# Design review: a minibinder for a Micromonospora carrier domain

The starting design was a 75-residue minibinder with two helices, directed against a carrier domain-containing protein from Micromonospora.

Target: MMNETSYAPSSLAEEDVPSTTTERIIAEVWAEVLNLDEVGRHDNFFDLGGHSVLATQAVARLCVALGRHLPERALFDWPTVATLASALPDYPAAEQDVRIRRR

Starting design: SNSAFAGLSEEEKRRARRVLRLWIRDDIEDIREDREELREAEREGDEEERREIIREIRWLAEMIEAAIDLLKELA

Predicted structure:
């Protein structure tokens, strides 16, 4: 019997697969910034090899992709895909010229 | 290994530069405010507050440098 499963389109457990459009966008941006094949919804950006410079890149890219004005510190407050996605409604649209602080 | 911005249109790059410039503006203003708070903490002899404020100023400076480096990448 031939094995057709030598290729894994995703190695994430079902519960770790990004579950919303917002989560998928975040995971894709993080994967690109971190040079990974995939990112799960509960993965912590900094545990995956992220650091301040990469976090700045990721948040800037996400502001564009999601149309939101995220604070520069967003990934320090919300370091997983799921938690960042849940926090997004609290941030204004990217077209606003406002100062954003989480305190 | 590629730039985090490589897949963006010129308009999307322009928006990214705007975000980075706004963060830099805000970080510089935060440093100015922190310097005023630092003077107060030093006057009051609040050593714990002083150290916390200095740590924040250093962190803000690092973030400004990162944002400037990203602006250079987008140039």
């Amino acid at each position: 019997m031939m094995n057709e499963t030598s290729y894994a389109p995703s190695s994430l457990a079902e519960e770790d697969v990004p579950s919303t459009t917002t989560e998928r966008i975040i995971a894709e941006v993080w994967a690109e910034v971190l040079n990974l094949d995939e990112v799960g919804r509960h993965d912590n950006f900094f545990d995956l090899g992220g650091h301040s410079v990469l976090a700045t890149q990721a948040v800037a890219r996400l502001c564009v992709a999601l149309g939101r004005h995220l604070p520069e510190r967003a990934l320090f407050d919300w370091p997983t895909v799921a938690t960042l996605a849940s926090a997004l409604p609290d941030y204004p649209a990217a077209e606003q010229d406002v100062r954003i602080r989480r305190r | 290994s590629n730039s985090a911005f490589a897949g963006l249109s010129e308009e999307e790059k322009r928006r990214a530069r705007r975000v980075l410039r706004l963060w830099i503006r805000d970080d510089i203003e935060d440093i100015r405010e922190d310097r005023e708070e630092l003077r107060e903490a030093e006057r009051e002899g609040d050593e714990e507050e002083r150290r916390e404020i200095i740590r924040e100023i250093r962190w803000l400076a690092e973030m400004i440098e990162a944002a400037i480096d990203l602006l250079k990448e987008l140039a």

All structures and effects on binding were computed from predictions of the interface, and none was measured.

On the binder's first helix, Trp23 lay against target Thr56, Val59, Ala60, Pro71 and Glu72 and hydrogen-bonded to the backbone of target Leu70. The second helix ran past target Ser52, Val53, Gln57, Arg73 and Phe76. The binder's N-terminal loop reached target Arg61, while its Asp30 and Glu33 paired with Arg101 in the target's basic tail.

## 1. L22I and D30E

Versus the starting design, L22I with D30E was predicted to bind about equally well. Binder residue 22 lost its faint contacts with target His69 and Asp97, and Glu30 gave up the salt bridge to target Arg101, only grazing Arg73. That bridge appeared dispensable, but neither mutation was kept.

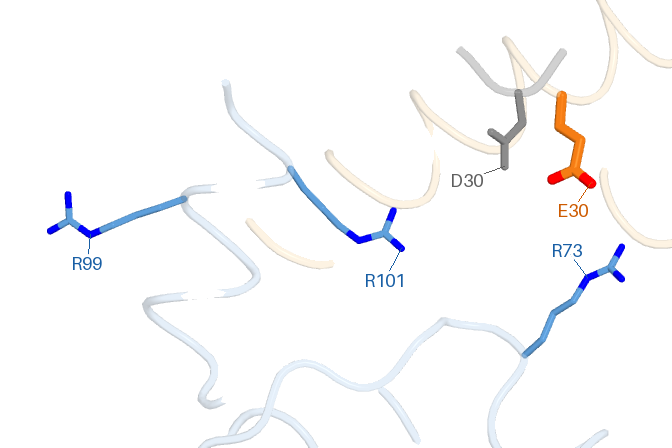
D30E near target Arg73, Arg99 and Arg101, with the old side chain gray, the new one orange and target residues blue. Here and below, any dashes link polar atoms that lie close in one sampled model; the text follows the consensus of the predictions, so the two can differ.

## 2. A67F and L70R

Edited by A67F and L70R, the binder was expected to bind far less strongly, and no reliable pose emerged. Its Leu70 had rested on target Thr56 and Gln57, with Ala67 skimming Thr56 and Glu72. Either a charge replacing leucine or a ring crowding alanine's space could have been responsible.

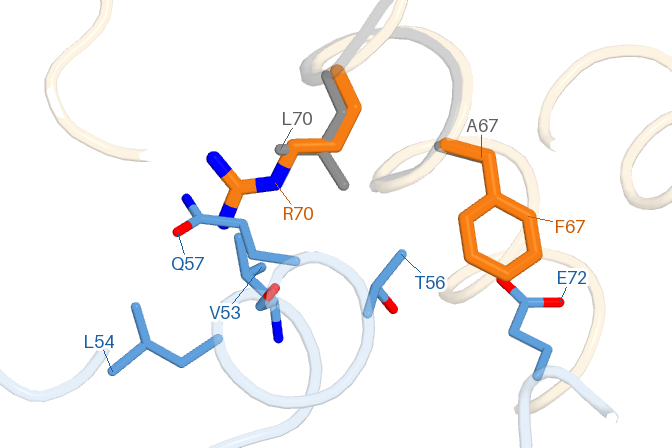
L70R and A67F overlaid on the earlier pose, near target Val53, Thr56, Gln57 and Glu72.

## 3. R25N and D26L

Carrying R25N and D26L, the candidate bound far worse in the prediction and could not be placed with confidence. Binder Arg25 had lacked a stable contact, while Asp26 had leaned on target Arg99. Removing an acid beside the basic tail may have hurt.

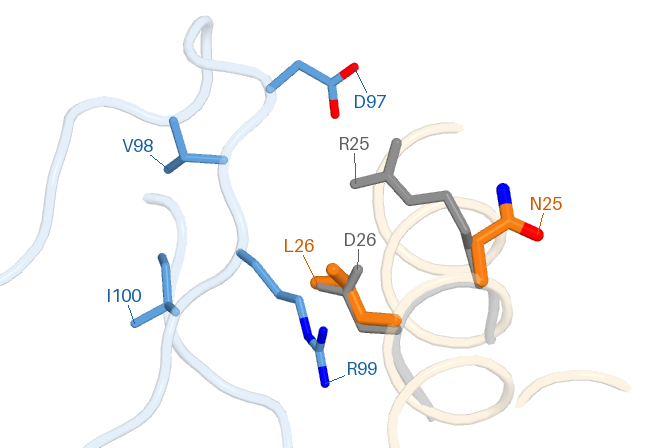
D26L and R25N overlaid on the earlier pose, beside target Asp97 and Arg99.

## 4. R25Q and D26E

Against the current lead, R25Q with D26E was modelled as binding about equally well. The new residues only brushed target Arg99 and Arg101, respectively, while binder Leu8 and Glu62 picked up target Val64 and Val53. Tolerance of glutamate was consistent with a preference for an acid at position 26. The starting design remained the lead.

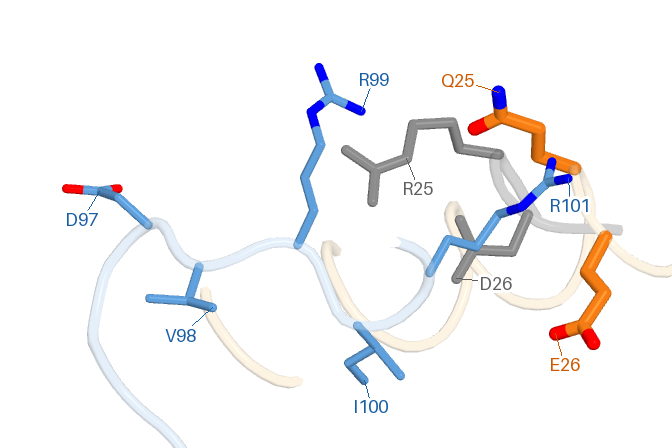
D26E and R25Q beside target Asp97, Arg99 and Arg101.

## 5. R15K and V19G

With R15K and V19G, predicted binding was far weaker, and the pose became uncertain. Binder Arg15 had only grazed target Val64, but Val19 had packed against Cys63. Glycine removes that side chain and tends to destabilize helices, making it the likelier cause.

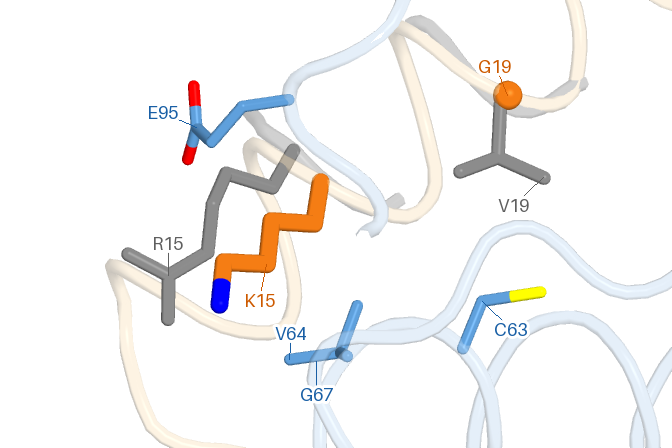
V19G and R15K overlaid on the earlier pose, near target Cys63 and Val64.

## 6. L8D and M63Y

The candidate carrying L8D and M63Y was computed to bind far worse, without a dependable pose. Binder Leu8 had made no consistent contact, whereas Met63 had sat against target Ser52 and Glu72. Both mutations added polar groups, which may have been costly to accommodate.

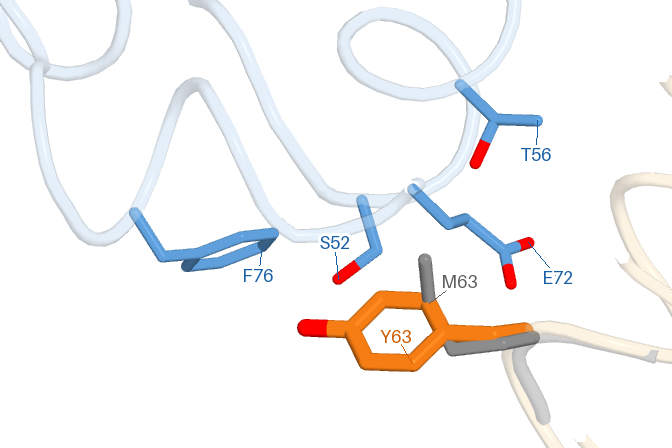
M63Y overlaid on the earlier pose, among target Ser52, Thr56, Glu72 and Phe76.

## 7. R15Q and W59F

Versus the current lead, R15Q with W59F was predicted to bind better, and both were carried forward. Gln15 exchanged a glancing contact with target Val64 for a hydrogen bond to the Cys63 backbone. Phe59 kept tryptophan's packing on target Arg73 and Phe76. Together they apparently outweighed the loss of binder Ala4's hydrogen bond to target Arg61 and binder Asp26's contact with Arg99.

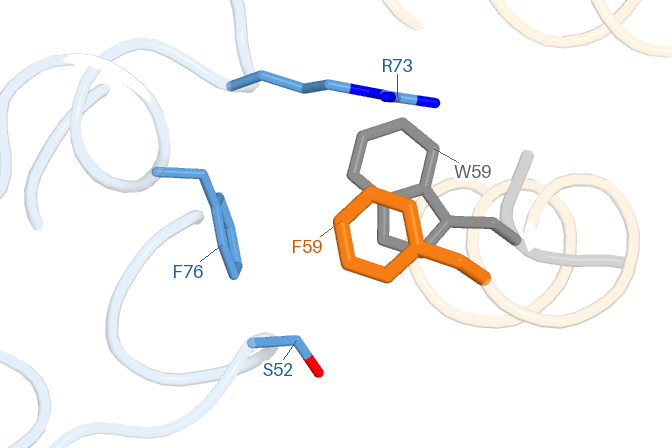
W59F beside target Ser52, Arg73 and Phe76.

## 8. E56D and A66I

Once edited by E56D and A66I, the binder was expected to bind far more strongly, and it became the lead. The shorter Asp56 retained the salt bridge to target Arg73. Ile66 kept alanine's contacts with target Val53 and Thr56 and added Ser52. Fuller hydrophobic packing was a plausible explanation, although neither mutation was tested alone.

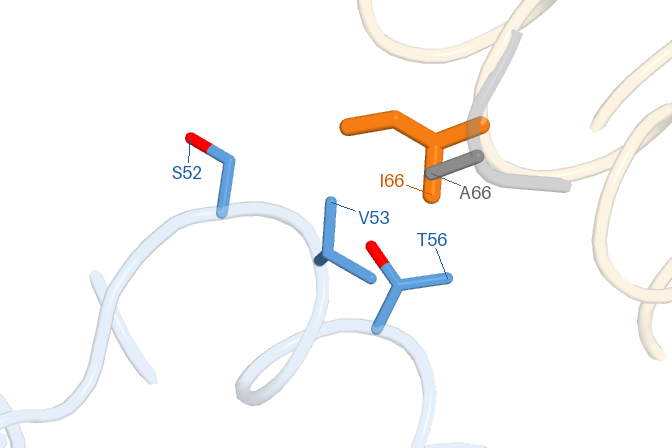
A66I against target Ser52, Val53 and Thr56.

## 9. D56N and A67L

Carrying D56N and A67L, the candidate showed weaker modelled binding than the current lead and was dropped. Neutral Asn56 lost the salt bridge to target Arg73, and binder Phe59 came away from target Phe76. Leu67 only skimmed target Thr56 and Glu72, though binder Trp23 gained Cys63. The missing charge probably mattered.

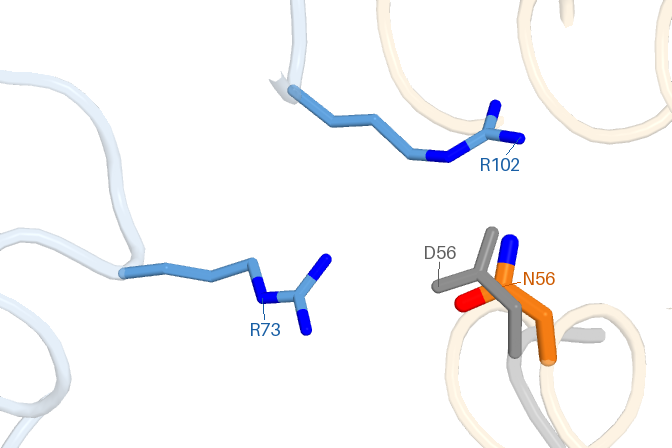
D56N near target Arg73 and Arg102.

## 10. L60K and L70M

Relative to the current lead, L60K with L70M was predicted to bind far worse. Met70 preserved leucine's packing on target Thr56 and Gln57. Lys60, however, lost light contacts with target Arg73 and Arg102, and binder Asp56's bridge to Arg73 disappeared. A positive charge near those arginines may have repelled them.

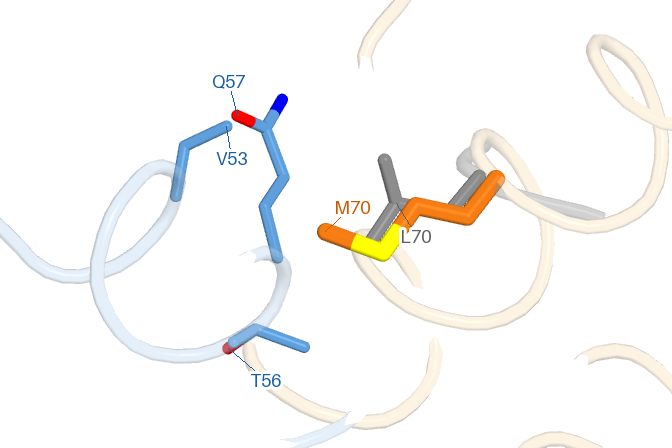
L70M beside target Val53, Thr56 and Gln57.

## 11. W23L and F59L

With W23L and F59L, computed binding was far weaker, and no convincing pose remained. Leucine could supply neither Trp23's broad ring surface nor its hydrogen bond to the backbone of target Leu70. The binder also gave up the ring that had met target Arg73 and Phe76, so both losses may have contributed.

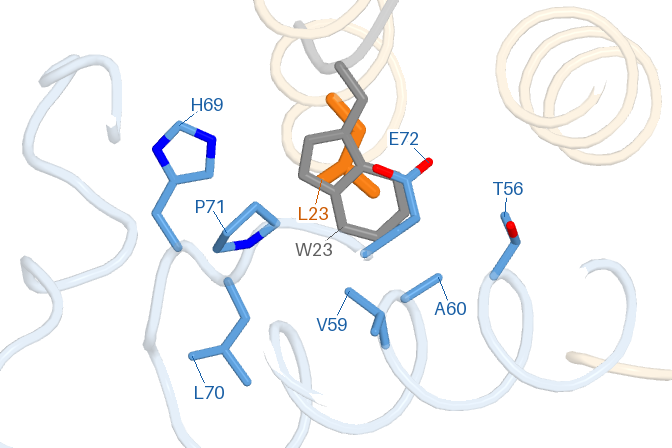
W23L among target Thr56, Val59, Ala60, Leu70, Pro71 and Glu72.

## 12. L20F and I66M

Carrying L20F and I66M, the binder was expected to bind worse than the current lead. Phe20 moved from grazing target Thr56 to packing on Ala60, and Met66 held Val53 and Thr56 but lost Ser52. Binder Trp23 and Leu70 both left Thr56, the latter gaining Ala60, and binder Ala4 left Gln57. The new shapes seemed to have unsettled the central packing.

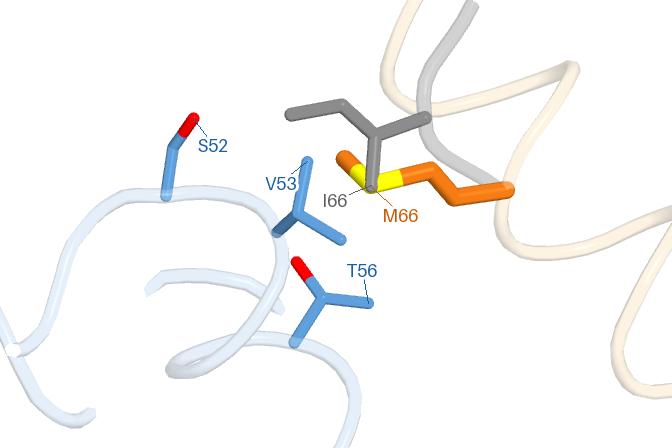
I66M against target Ser52, Val53 and Thr56.

## 13. L8Y and M63F

Versus the current lead, L8Y with M63F was predicted to bind better, and both were kept. Tyr8 reached target Val64, where leucine had made no lasting contact. Phe63 extended methionine's packing on target Glu72 to Arg73 and Phe76. Binder Gln15, Arg25 and Asp26 also engaged target Val64, Asp97 and Arg99, respectively. The contrast with candidate 6 might reflect tyrosine's hydroxyl at position 63, but position 8 and the background also differed.

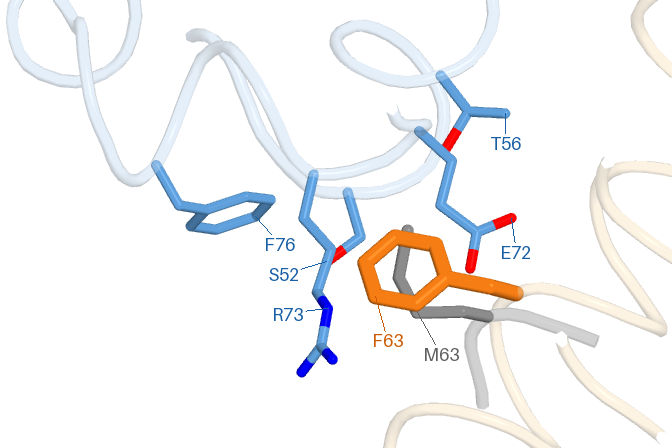
M63F among target Ser52, Glu72, Arg73 and Phe76.

## 14. Y8Q and D27S

Edited by Y8Q and D27S, the binder was modelled as binding far less strongly, with no trustworthy pose. Glutamine removed the ring that had covered target Val64. Serine should have eased the repulsion between binder Asp27 and target Glu72, but it is a poor helix former. The contacts alone did not explain so large a drop.

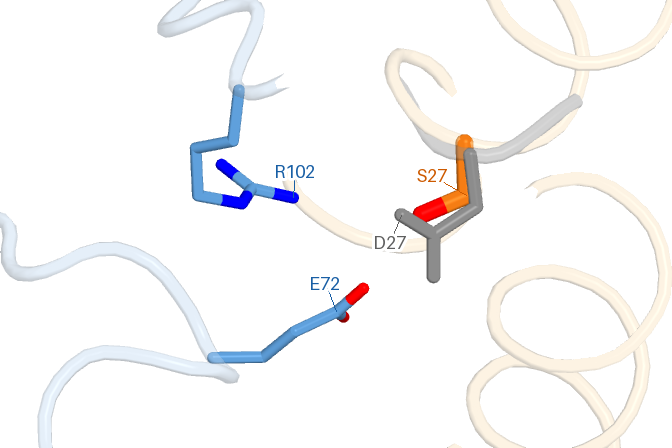
D27S overlaid on the earlier pose, near target Glu72 and Arg102.

## 15. A4S and F63V

Carrying A4S and F63V, the candidate had far worse predicted binding than the current lead. Ser4 kept alanine's contacts and added a hydrogen bond to target Gln57, but Val63 reached only Glu72, losing Arg73 and Phe76. Binder Gln15 also left target Val64. New contacts from binder Glu33 and Glu37 to target Arg101 apparently could not replace the lost packing.

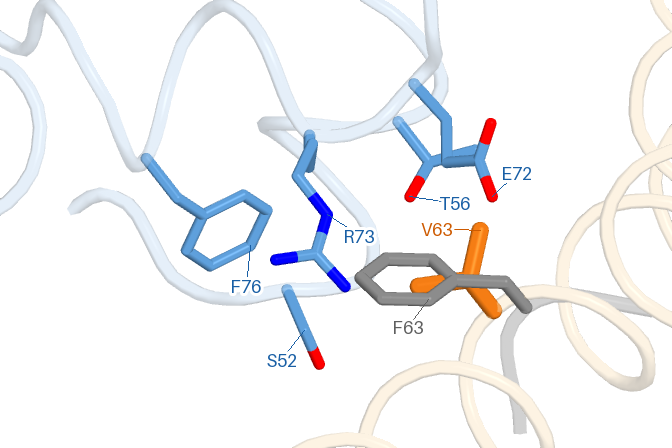
F63V near target Glu72, Arg73 and Phe76.

## 16. W23I and I53Y

Against the current lead, W23I with I53Y was computed to bind far worse and lacked a reliable pose. Binder Ile53 had only brushed target Arg103, so losing Trp23's extensive packing and hydrogen bond was the likelier cause, as candidate 11 had also suggested.

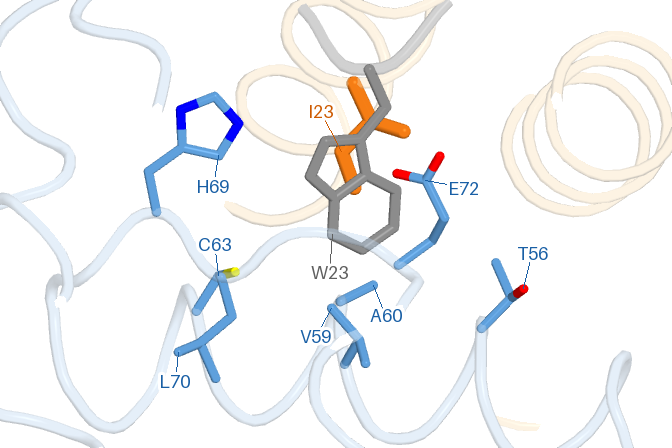
W23I among target Thr56, Val59, Ala60, Leu70 and Glu72.

## The final design and the target's preferences

Candidate 13 was the best overall, combining L8Y, R15Q, E56D, W59F, M63F and A66I. It had a confidently modelled interface and was predicted to bind far better than the starting design.

Final design: SNSAFAGYSEEEKRQARRVLRLWIRDDIEDIREDREELREAEREGDEEERREIIRDIRFLAEFIEIAIDLLKELA

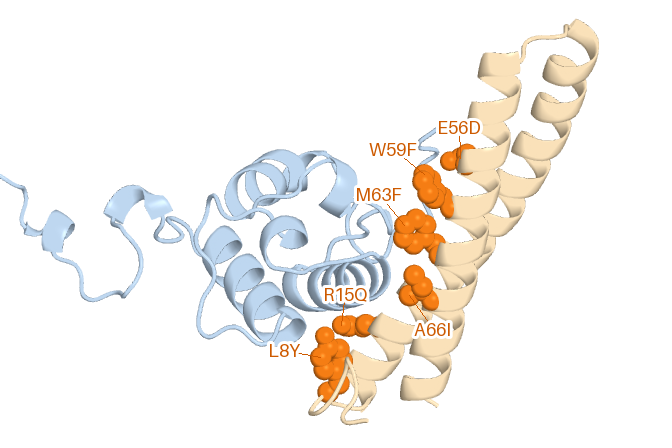
The final complex, with the target pale blue, the binder pale orange and side chains that differ from the start as orange spheres.

Because mutations came in pairs, individual preferences remained inferences. The predictions favored tryptophan at binder position 23, spanning target Thr56 to Glu72, and phenylalanine at 63 against target Glu72, Arg73 and Phe76. They favored branched hydrophobic residues nearby: Val19 on target Cys63, Ile66 on Ser52, Val53 and Thr56, and Leu70 on Thr56 and Gln57. Binder Tyr8 and Gln15 suited target Val64. Phenylalanine was accommodated at binder position 59, though it was not among the final model's steady contacts.

Along the target's basic surface, the predictions favored acids: binder Asp56 paired with Arg73 and Arg103, while Asp30, Glu33, Asp34, Glu37 and Glu49 bridged to the tail arginines. They argued against shrinking binder residues 19, 23 or 63, neutralizing 26 or 56, enlarging Ala67, or placing positive charge at 60 or 70.